# A nanobody against a Vitreimonas copper-binding protein

Our target is a copper-binding protein from Vitreimonas sp., or possibly one domain of it.

Target sequence: VPQSAEGVGVVRAIDARNNRITIAHEPIPALGWPSMVMAFQVHSADLLTGIAVGNRVNFTLVNHNGQPMVSALQAQR

Starting nanobody: QVQLVESGGGLVQAGGSLRLSCAASGFTSGIFMMAWYRQAPGKEREWVAAIFVAGGETKYADSVKGRFTISRDNAKNTVYLQMNSLKPEDTAVYYCYVLDWSGYWGQGTQVTVSA

Predicted structure:
């Protein structure tokens, strides 16, 4: 099982105080994930810069001690 | 070896209720989300409800809000879906899904709601 994977989705909520983002994402087959609405921790607050609810985003997930963490996040243009 | 065993499906008249159960075994620590999906004949599998283990937060698809309740027995790694006010359009095979970085699916249980 890979320890990182790429995803795409639409931002449903941002909790900047806790470095969390909620994304309605498309399937991530490499991990066996179907489409889901998931809240993720982000690696640093800088990743949330320029991101808003409703944005379609590309993101990278890493396995951080058994927990998914967003390590890269970019709004699609 | 990971196993997911669903139960509780069946035939019920519109307006009725069913309670689905999914017993998860073989997981090490680290389950962080349990969910229910459903698939009607000729349609794609769709998300219904999820419960996040840390904090107990629940989420629902709009089509089931107010009618379905997801819950979890922390001691037994068992997730439930209480389905009330059932409609014929709720007819589907319901699948348990458990996530511990990788995702795992149950075998499915048939729910049929007659008019």
């Amino acid at each position: 099982v890979p320890q990182s994977a790429e995803g795409v989705g639409v931002v449903r909520a941002i909790d900047a105080r806790n470095n969390r983002i909620t994304i309605a994402h498309e399937p991530i087959p490499a991990l066996g994930w179907p489409s889901m609405v998931m809240a993720f921790q982000v690696h640093s607050a800088d990743l949330l810069t320029g991101i808003a609810v409703g944005n379609r985003v590309n993101f990278t997930l890493v396995n951080h001690n058994g927990q998914p963490m967003v390590s890269a996040l970019q709004a699609q243009r | 070896q990971v196993q997911l065993v669903e139960s509780g499906g069946g035939l019920v008249q519109a307006g009725g209720s069913l309670r689905l159960s999914c017993a998860a075994s073989g997981f090490t620590s680290g389950i962080f989300m349990m969910a229910w999906y459903r698939q009607a004949p000729g349609k794609e599998r769709e998300w219904v409800a999820a419960i996040f283990v840390a904090g107990g937060e629940t989420k629902y698809a709009d089509s089931v809000k107010g009618r379905f309740t997801i819950s979890r027995d922390n001691a037994k790694n068992t997730v439930y879906l209480q389905m009330n006010s059932l409609k014929p359009e709720d007819t589907a095979v319901y699948y348990c899904y458990v996530l511990d970085w990788s995702g795992y699916w149950g075998q499915g249980t048939q729910v049929t709601v007659s008019a």

The site brings together the target's N-terminus, a largely hydrophobic stretch from Leu31 to Ala39, and a strand and turn from Leu61 to Pro68. Both chains are numbered sequentially, without an antibody numbering scheme. Every structure and binding effect we discuss is a model prediction, and experiments might disagree. Each step alters the working design, meaning the best one so far.

## CDR1 and CDR3 around the target's Trp33

We begin with M33Q/L99Y, and predicted affinity is lower. In the starting binder, Met33 of CDR1 rests on the target's Met38, and Leu99 of CDR3 on its Trp33. The variant cannot be placed reliably. A polar glutamine may suit methionine poorly, or tyrosine may be too bulky, but we cannot separate the two.

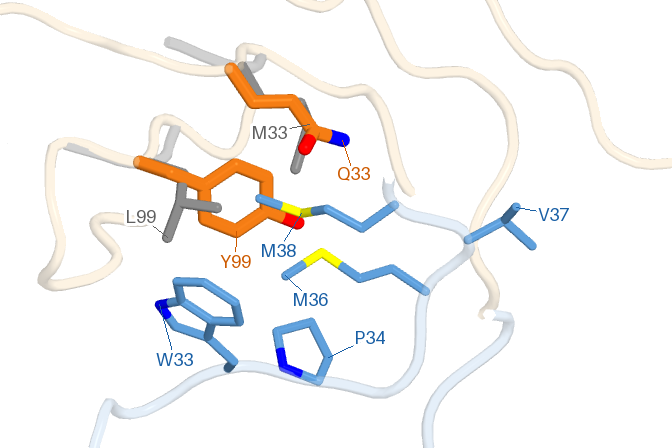
M33Q/L99Y near the target's Trp33 and Met38, with old side chains in gray, new ones in orange and target residues in blue. Here and below, any dashes link polar atoms that lie close in one sampled model; the text goes by what most predictions agree on, which may be fewer bonds.

Next, F32L/W101L also lowers predicted affinity. The binder's Phe32, in CDR1, covers the target's Trp33, Met38 and Pro68. Its Trp101, in CDR3, lies against the target's Gln3, Leu31, Leu61 to Asn63 and Pro68, and hydrogen-bonds to the backbone of Pro2. With leucines, no dependable pose emerges, plausibly because so much aromatic surface is gone.

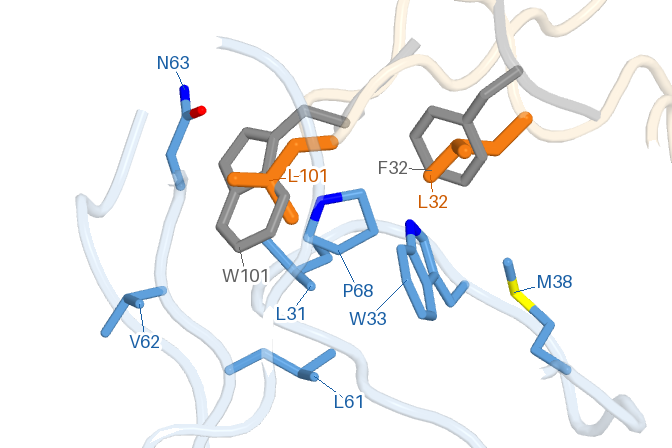
F32L/W101L among the target's Leu31, Trp33, Met38, Leu61 and Pro68.

With F32I/L99F, predicted affinity is about unchanged, although the binder shifts. Its Ile32 meets the target's Gly66 instead of the old patch, while Phe99 reaches the target's Leu31 as well as Trp33. The binder's Tyr37 trades a backbone hydrogen bond at the target's Ser35 for one at Gly32. Gains and losses appear to cancel, and we keep the starting design.

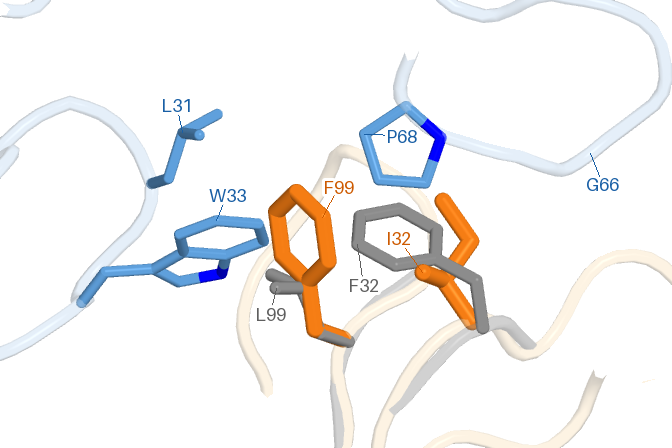
F32I/L99F with the target's Leu31, Trp33, Gly66 and Pro68, the old binder laid onto the new pose.

F32L/G103D gives lower predicted affinity. The binder's Gly103, in CDR3, makes a backbone-to-backbone hydrogen bond with the target's Leu31. The variant has no trustworthy pose, so we cannot tell whether the cause is a charge beside that hydrophobic residue or the loss of the Phe32 ring.

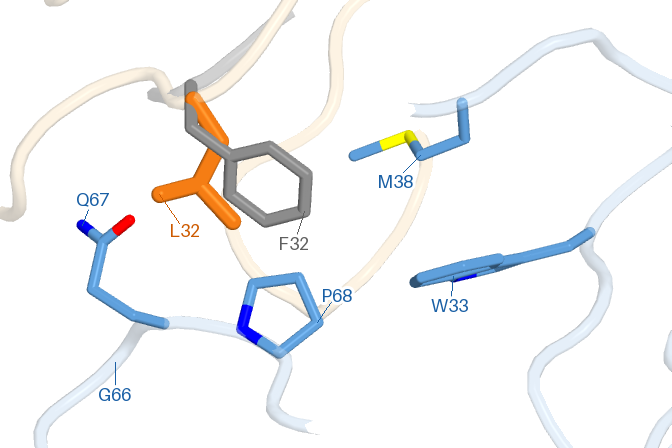
F32L near the target's Trp33, Met38 and Pro68.

For L99N/S102R, both in CDR3, predicted affinity is higher. Asn99 lies against the target's Trp33 as leucine did, so that contact does not require a hydrophobic side chain. Ser102 only grazed the target, whereas the longer Arg102 leans on its Val1. That added reach may help, though neither replacement is tested alone. The pair enters the working design.

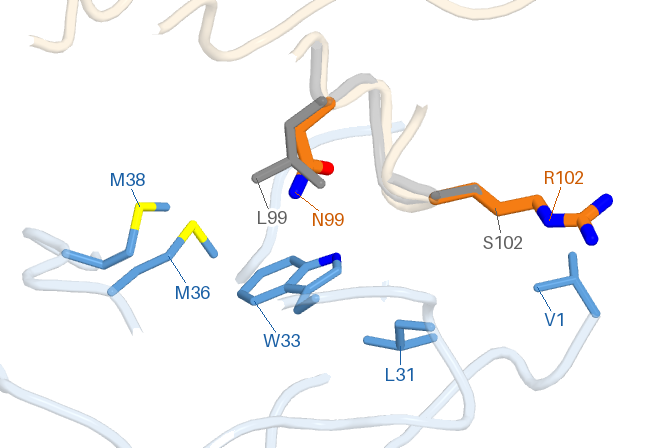
L99N/S102R beside the target's Val1, Leu31 and Trp33.

Predicted affinity is much lower with N99V/W101H, and the binder's placement becomes uncertain. Valine puts a branched side chain where Asn99 met the target's Trp33. Histidine is smaller and more polar than tryptophan, and probably fills the hydrophobic space by the target's Leu31 and Leu61 poorly. Either could contribute.

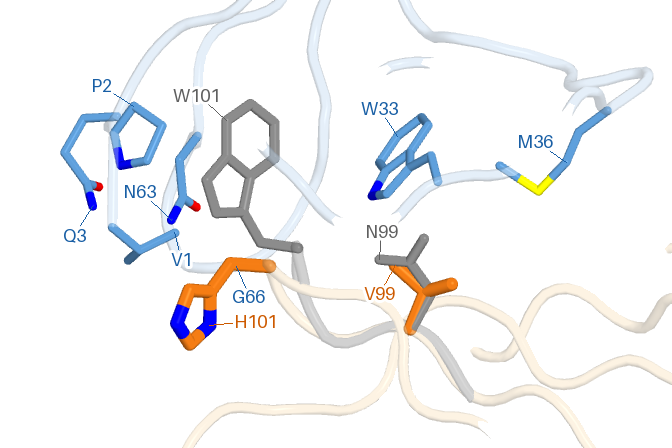
W101H/N99V laid onto the earlier design's pose, with the target's Pro2, Gln3, Trp33 and Asn63.

F32M/R102W brings predicted affinity down. The binder's Phe32 was touching the target's Trp33, Met38, Gln67 and Pro68, and methionine retains only Pro68. Trp102 leaves the target's Val1 for Pro2 and Leu31. Perhaps this new packing cannot repay the loss of the broad ring in CDR1.

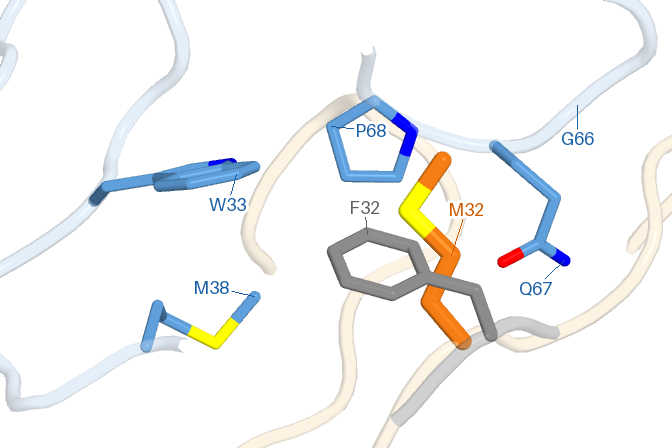
F32M near the target's Trp33, Met38, Gln67 and Pro68.

## The turn around the target's Gly66

Now take D100S, in CDR3: predicted affinity is higher. Asp100 had no consistent partner, and serine merely brushes the target's Gly66. Next door, however, the binder's Trp101 now presses against Gly66 and forms a backbone-to-backbone hydrogen bond with it. A smaller, uncharged neighbour seems to let the loop settle closer. We carry Ser100 forward.

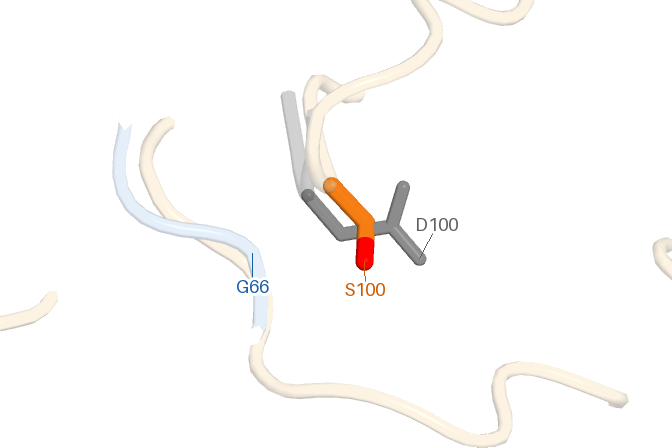
D100S beside the target's Gly66.

In CDR1, G30R/I31L raises predicted affinity. The binder's Gly30 and Ile31 only skimmed this turn, while Arg30 and Leu31 each hydrogen-bond through their backbone to the target's Gln67. This suggests a better-positioned loop rather than a benefit from arginine's charge. Both replacements join the working design, and they share the credit.

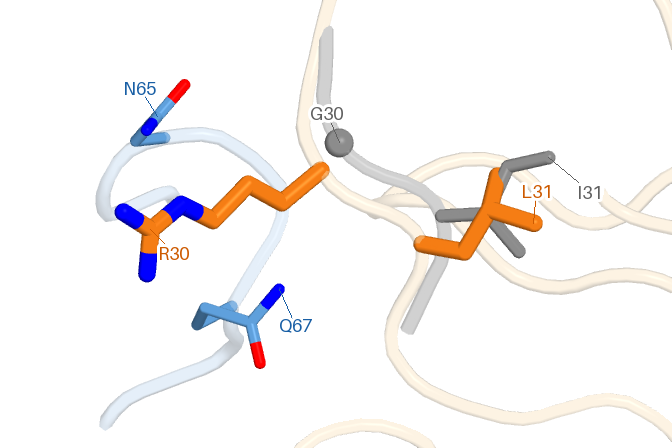
G30R/I31L near the target's Asn65 and Gln67.

## CDR3 along the target's Leu31 to Met36

With S29R/Y97L, predicted affinity is far lower. In CDR1, Arg29 hardly engages the target, much like the serine before it. At the base of CDR3, Tyr97 spanned the target's Pro34 and Met36, but leucine reaches only Pro34. The binder's Met33 picks up Met36, while its Leu31 loses the bond to Gln67. Shortening residue 97 may therefore disturb the seating of CDR1.

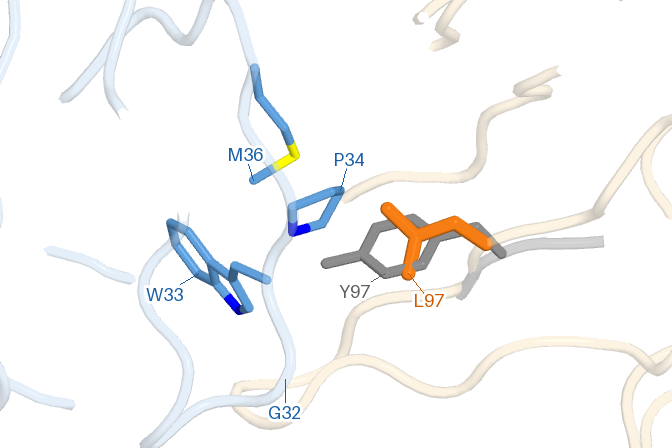
Y97L beside the target's Pro34 and Met36.

G103S leaves predicted affinity essentially level. The binder's Ser103 preserves the backbone bond to the target's Leu31 and adds a hydrogen bond to the backbone of Gly32. A small side chain fits here, but the new bond may only replace one to water. The working design keeps glycine.

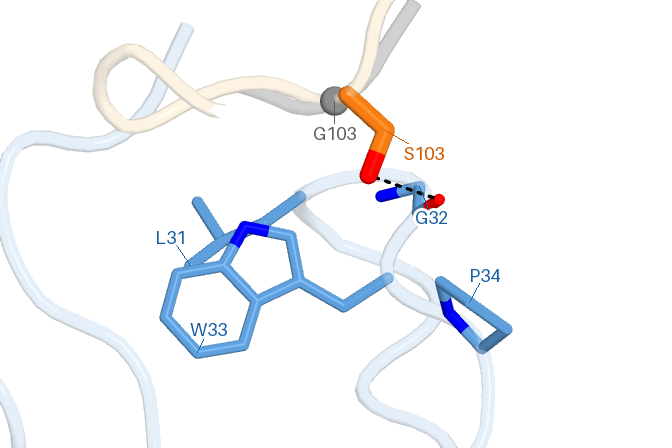
G103S with the target's Leu31, Gly32 and Trp33.

The pair S29A/W101F has lower predicted affinity. Ala29, like serine, only brushes the target's Asn65 and Gly66. Phe101 preserves most of tryptophan's packing and its backbone bonds, but no longer packs against Gly66. Lacking the indole NH, it also loses the hydrogen bond to the target's Pro2. Those losses are the likelier explanation.

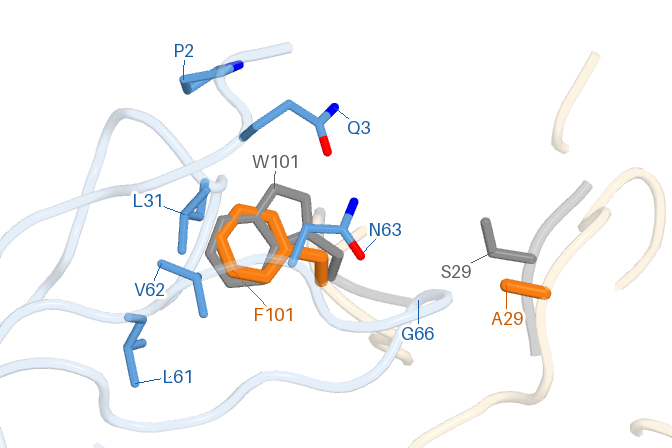
W101F/S29A with the target's Pro2, Leu31, Leu61 and Gly66.

Y97M, on its own, makes predicted affinity much lower. Like leucine, methionine keeps the target's Pro34 and gives up Met36. The binder's Leu31 again loses its bond to Gln67, and its Trp101 lets go of Gly66. Hydrophobicity is apparently not enough here: the broad tyrosine ring may hold both loops in position.

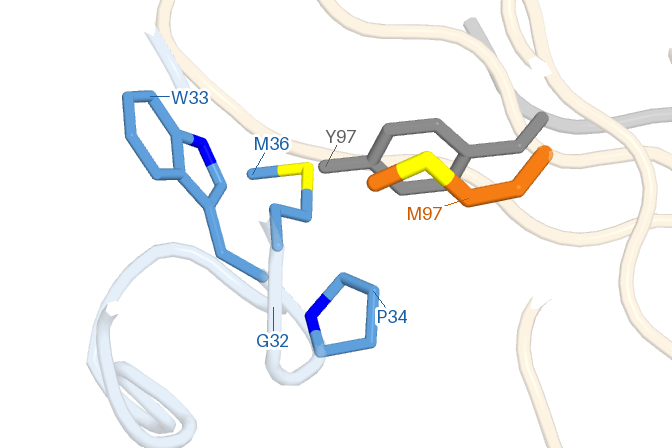
Y97M beside the target's Pro34 and Met36.

## The surfaces flanking the target's Pro68

F32Y adds just a hydroxyl, and predicted affinity is far lower. Tyr32 keeps phenylalanine's contacts with the target's Met38, Gln67 and Pro68, and gains a hydrogen bond to the backbone of Ala39. Meanwhile the binder's Leu31 loses its bond to Gln67. Accommodating the hydroxyl may displace CDR1, though the contacts do not fully explain so large a drop.

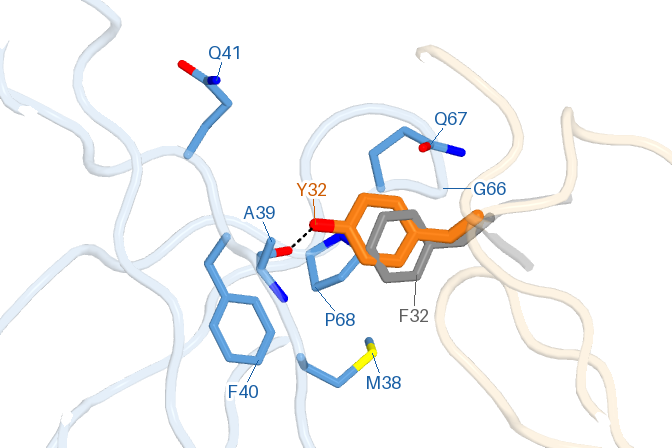
F32Y with the target's Met38, Ala39, Gln67 and Pro68.

With W101L alone, predicted affinity falls steeply, and the model finds no convincing arrangement. The binder's Trp101 bridged the target's N-terminus, Leu31 and the Leu61 to Pro68 segment. Leucine is hydrophobic too, but probably too small to span them, and its side chain cannot hydrogen-bond to Pro2.

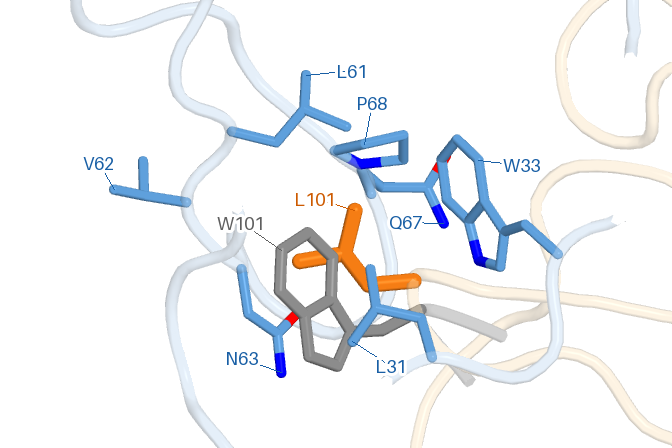
W101L laid onto the earlier design's pose, with the target's Leu31, Trp33, Leu61 and Pro68.

For F32K/G103A, predicted affinity is much lower, again without a reliable pose. Lysine puts a charge where the binder's Phe32 covered the target's Met38 and Pro68. Alanine adds a methyl beside the backbone bond to the target's Leu31. Since serine is tolerated at 103, lysine is the stronger suspect, although this step does not isolate it.

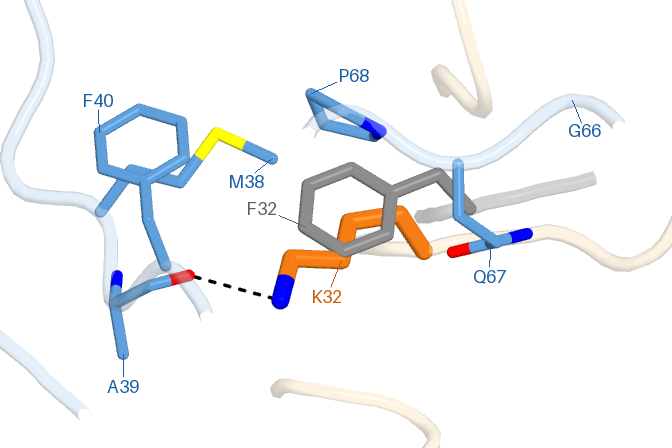
F32K near the target's Met38, Gln67 and Pro68.

## The whole interface

The best design carries G30R/I31L/L99N/D100S/S102R. Its predicted affinity is far higher than that of the starting nanobody, and its modelled interface is moderately confident.

Best design: QVQLVESGGGLVQAGGSLRLSCAASGFTSRLFMMAWYRQAPGKEREWVAAIFVAGGETKYADSVKGRFTISRDNAKNTVYLQMNSLKPEDTAVYYCYVNSWRGYWGQGTQVTVSA

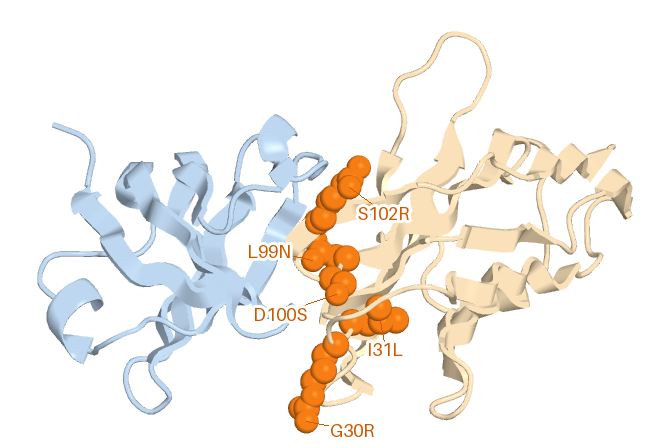
The final complex, with the target in pale blue, the binder in pale orange and side chains that differ from the start as orange spheres.

So what does this target want? The predictions favor aromatic side chains at binder positions 101, 97 and 32. Trp101 joins broad packing to a hydrogen bond with the target's Pro2, Tyr97 spans Pro34 and Met36, and Phe32 covers Met38 and Pro68. The binder's Tyr37 and Trp105 also rest on Pro34, and Phe52 on Met38, though none of these was varied.

Around that core, the predictions favor a small, neutral serine at 100, glycine or serine at 103, and Asn99 together with Arg102. They also favor Arg30 with Leu31 in the binder, whose backbones engage the target's Gln67. They argue against shrinking Trp101, putting aliphatic side chains at 97, or adding a hydroxyl, and probably a charge, at 32. An extra hydrogen bond is not enough by itself: the favored designs keep the aromatic core seated while bringing the loop backbones up to the target's Gly66 and Gln67.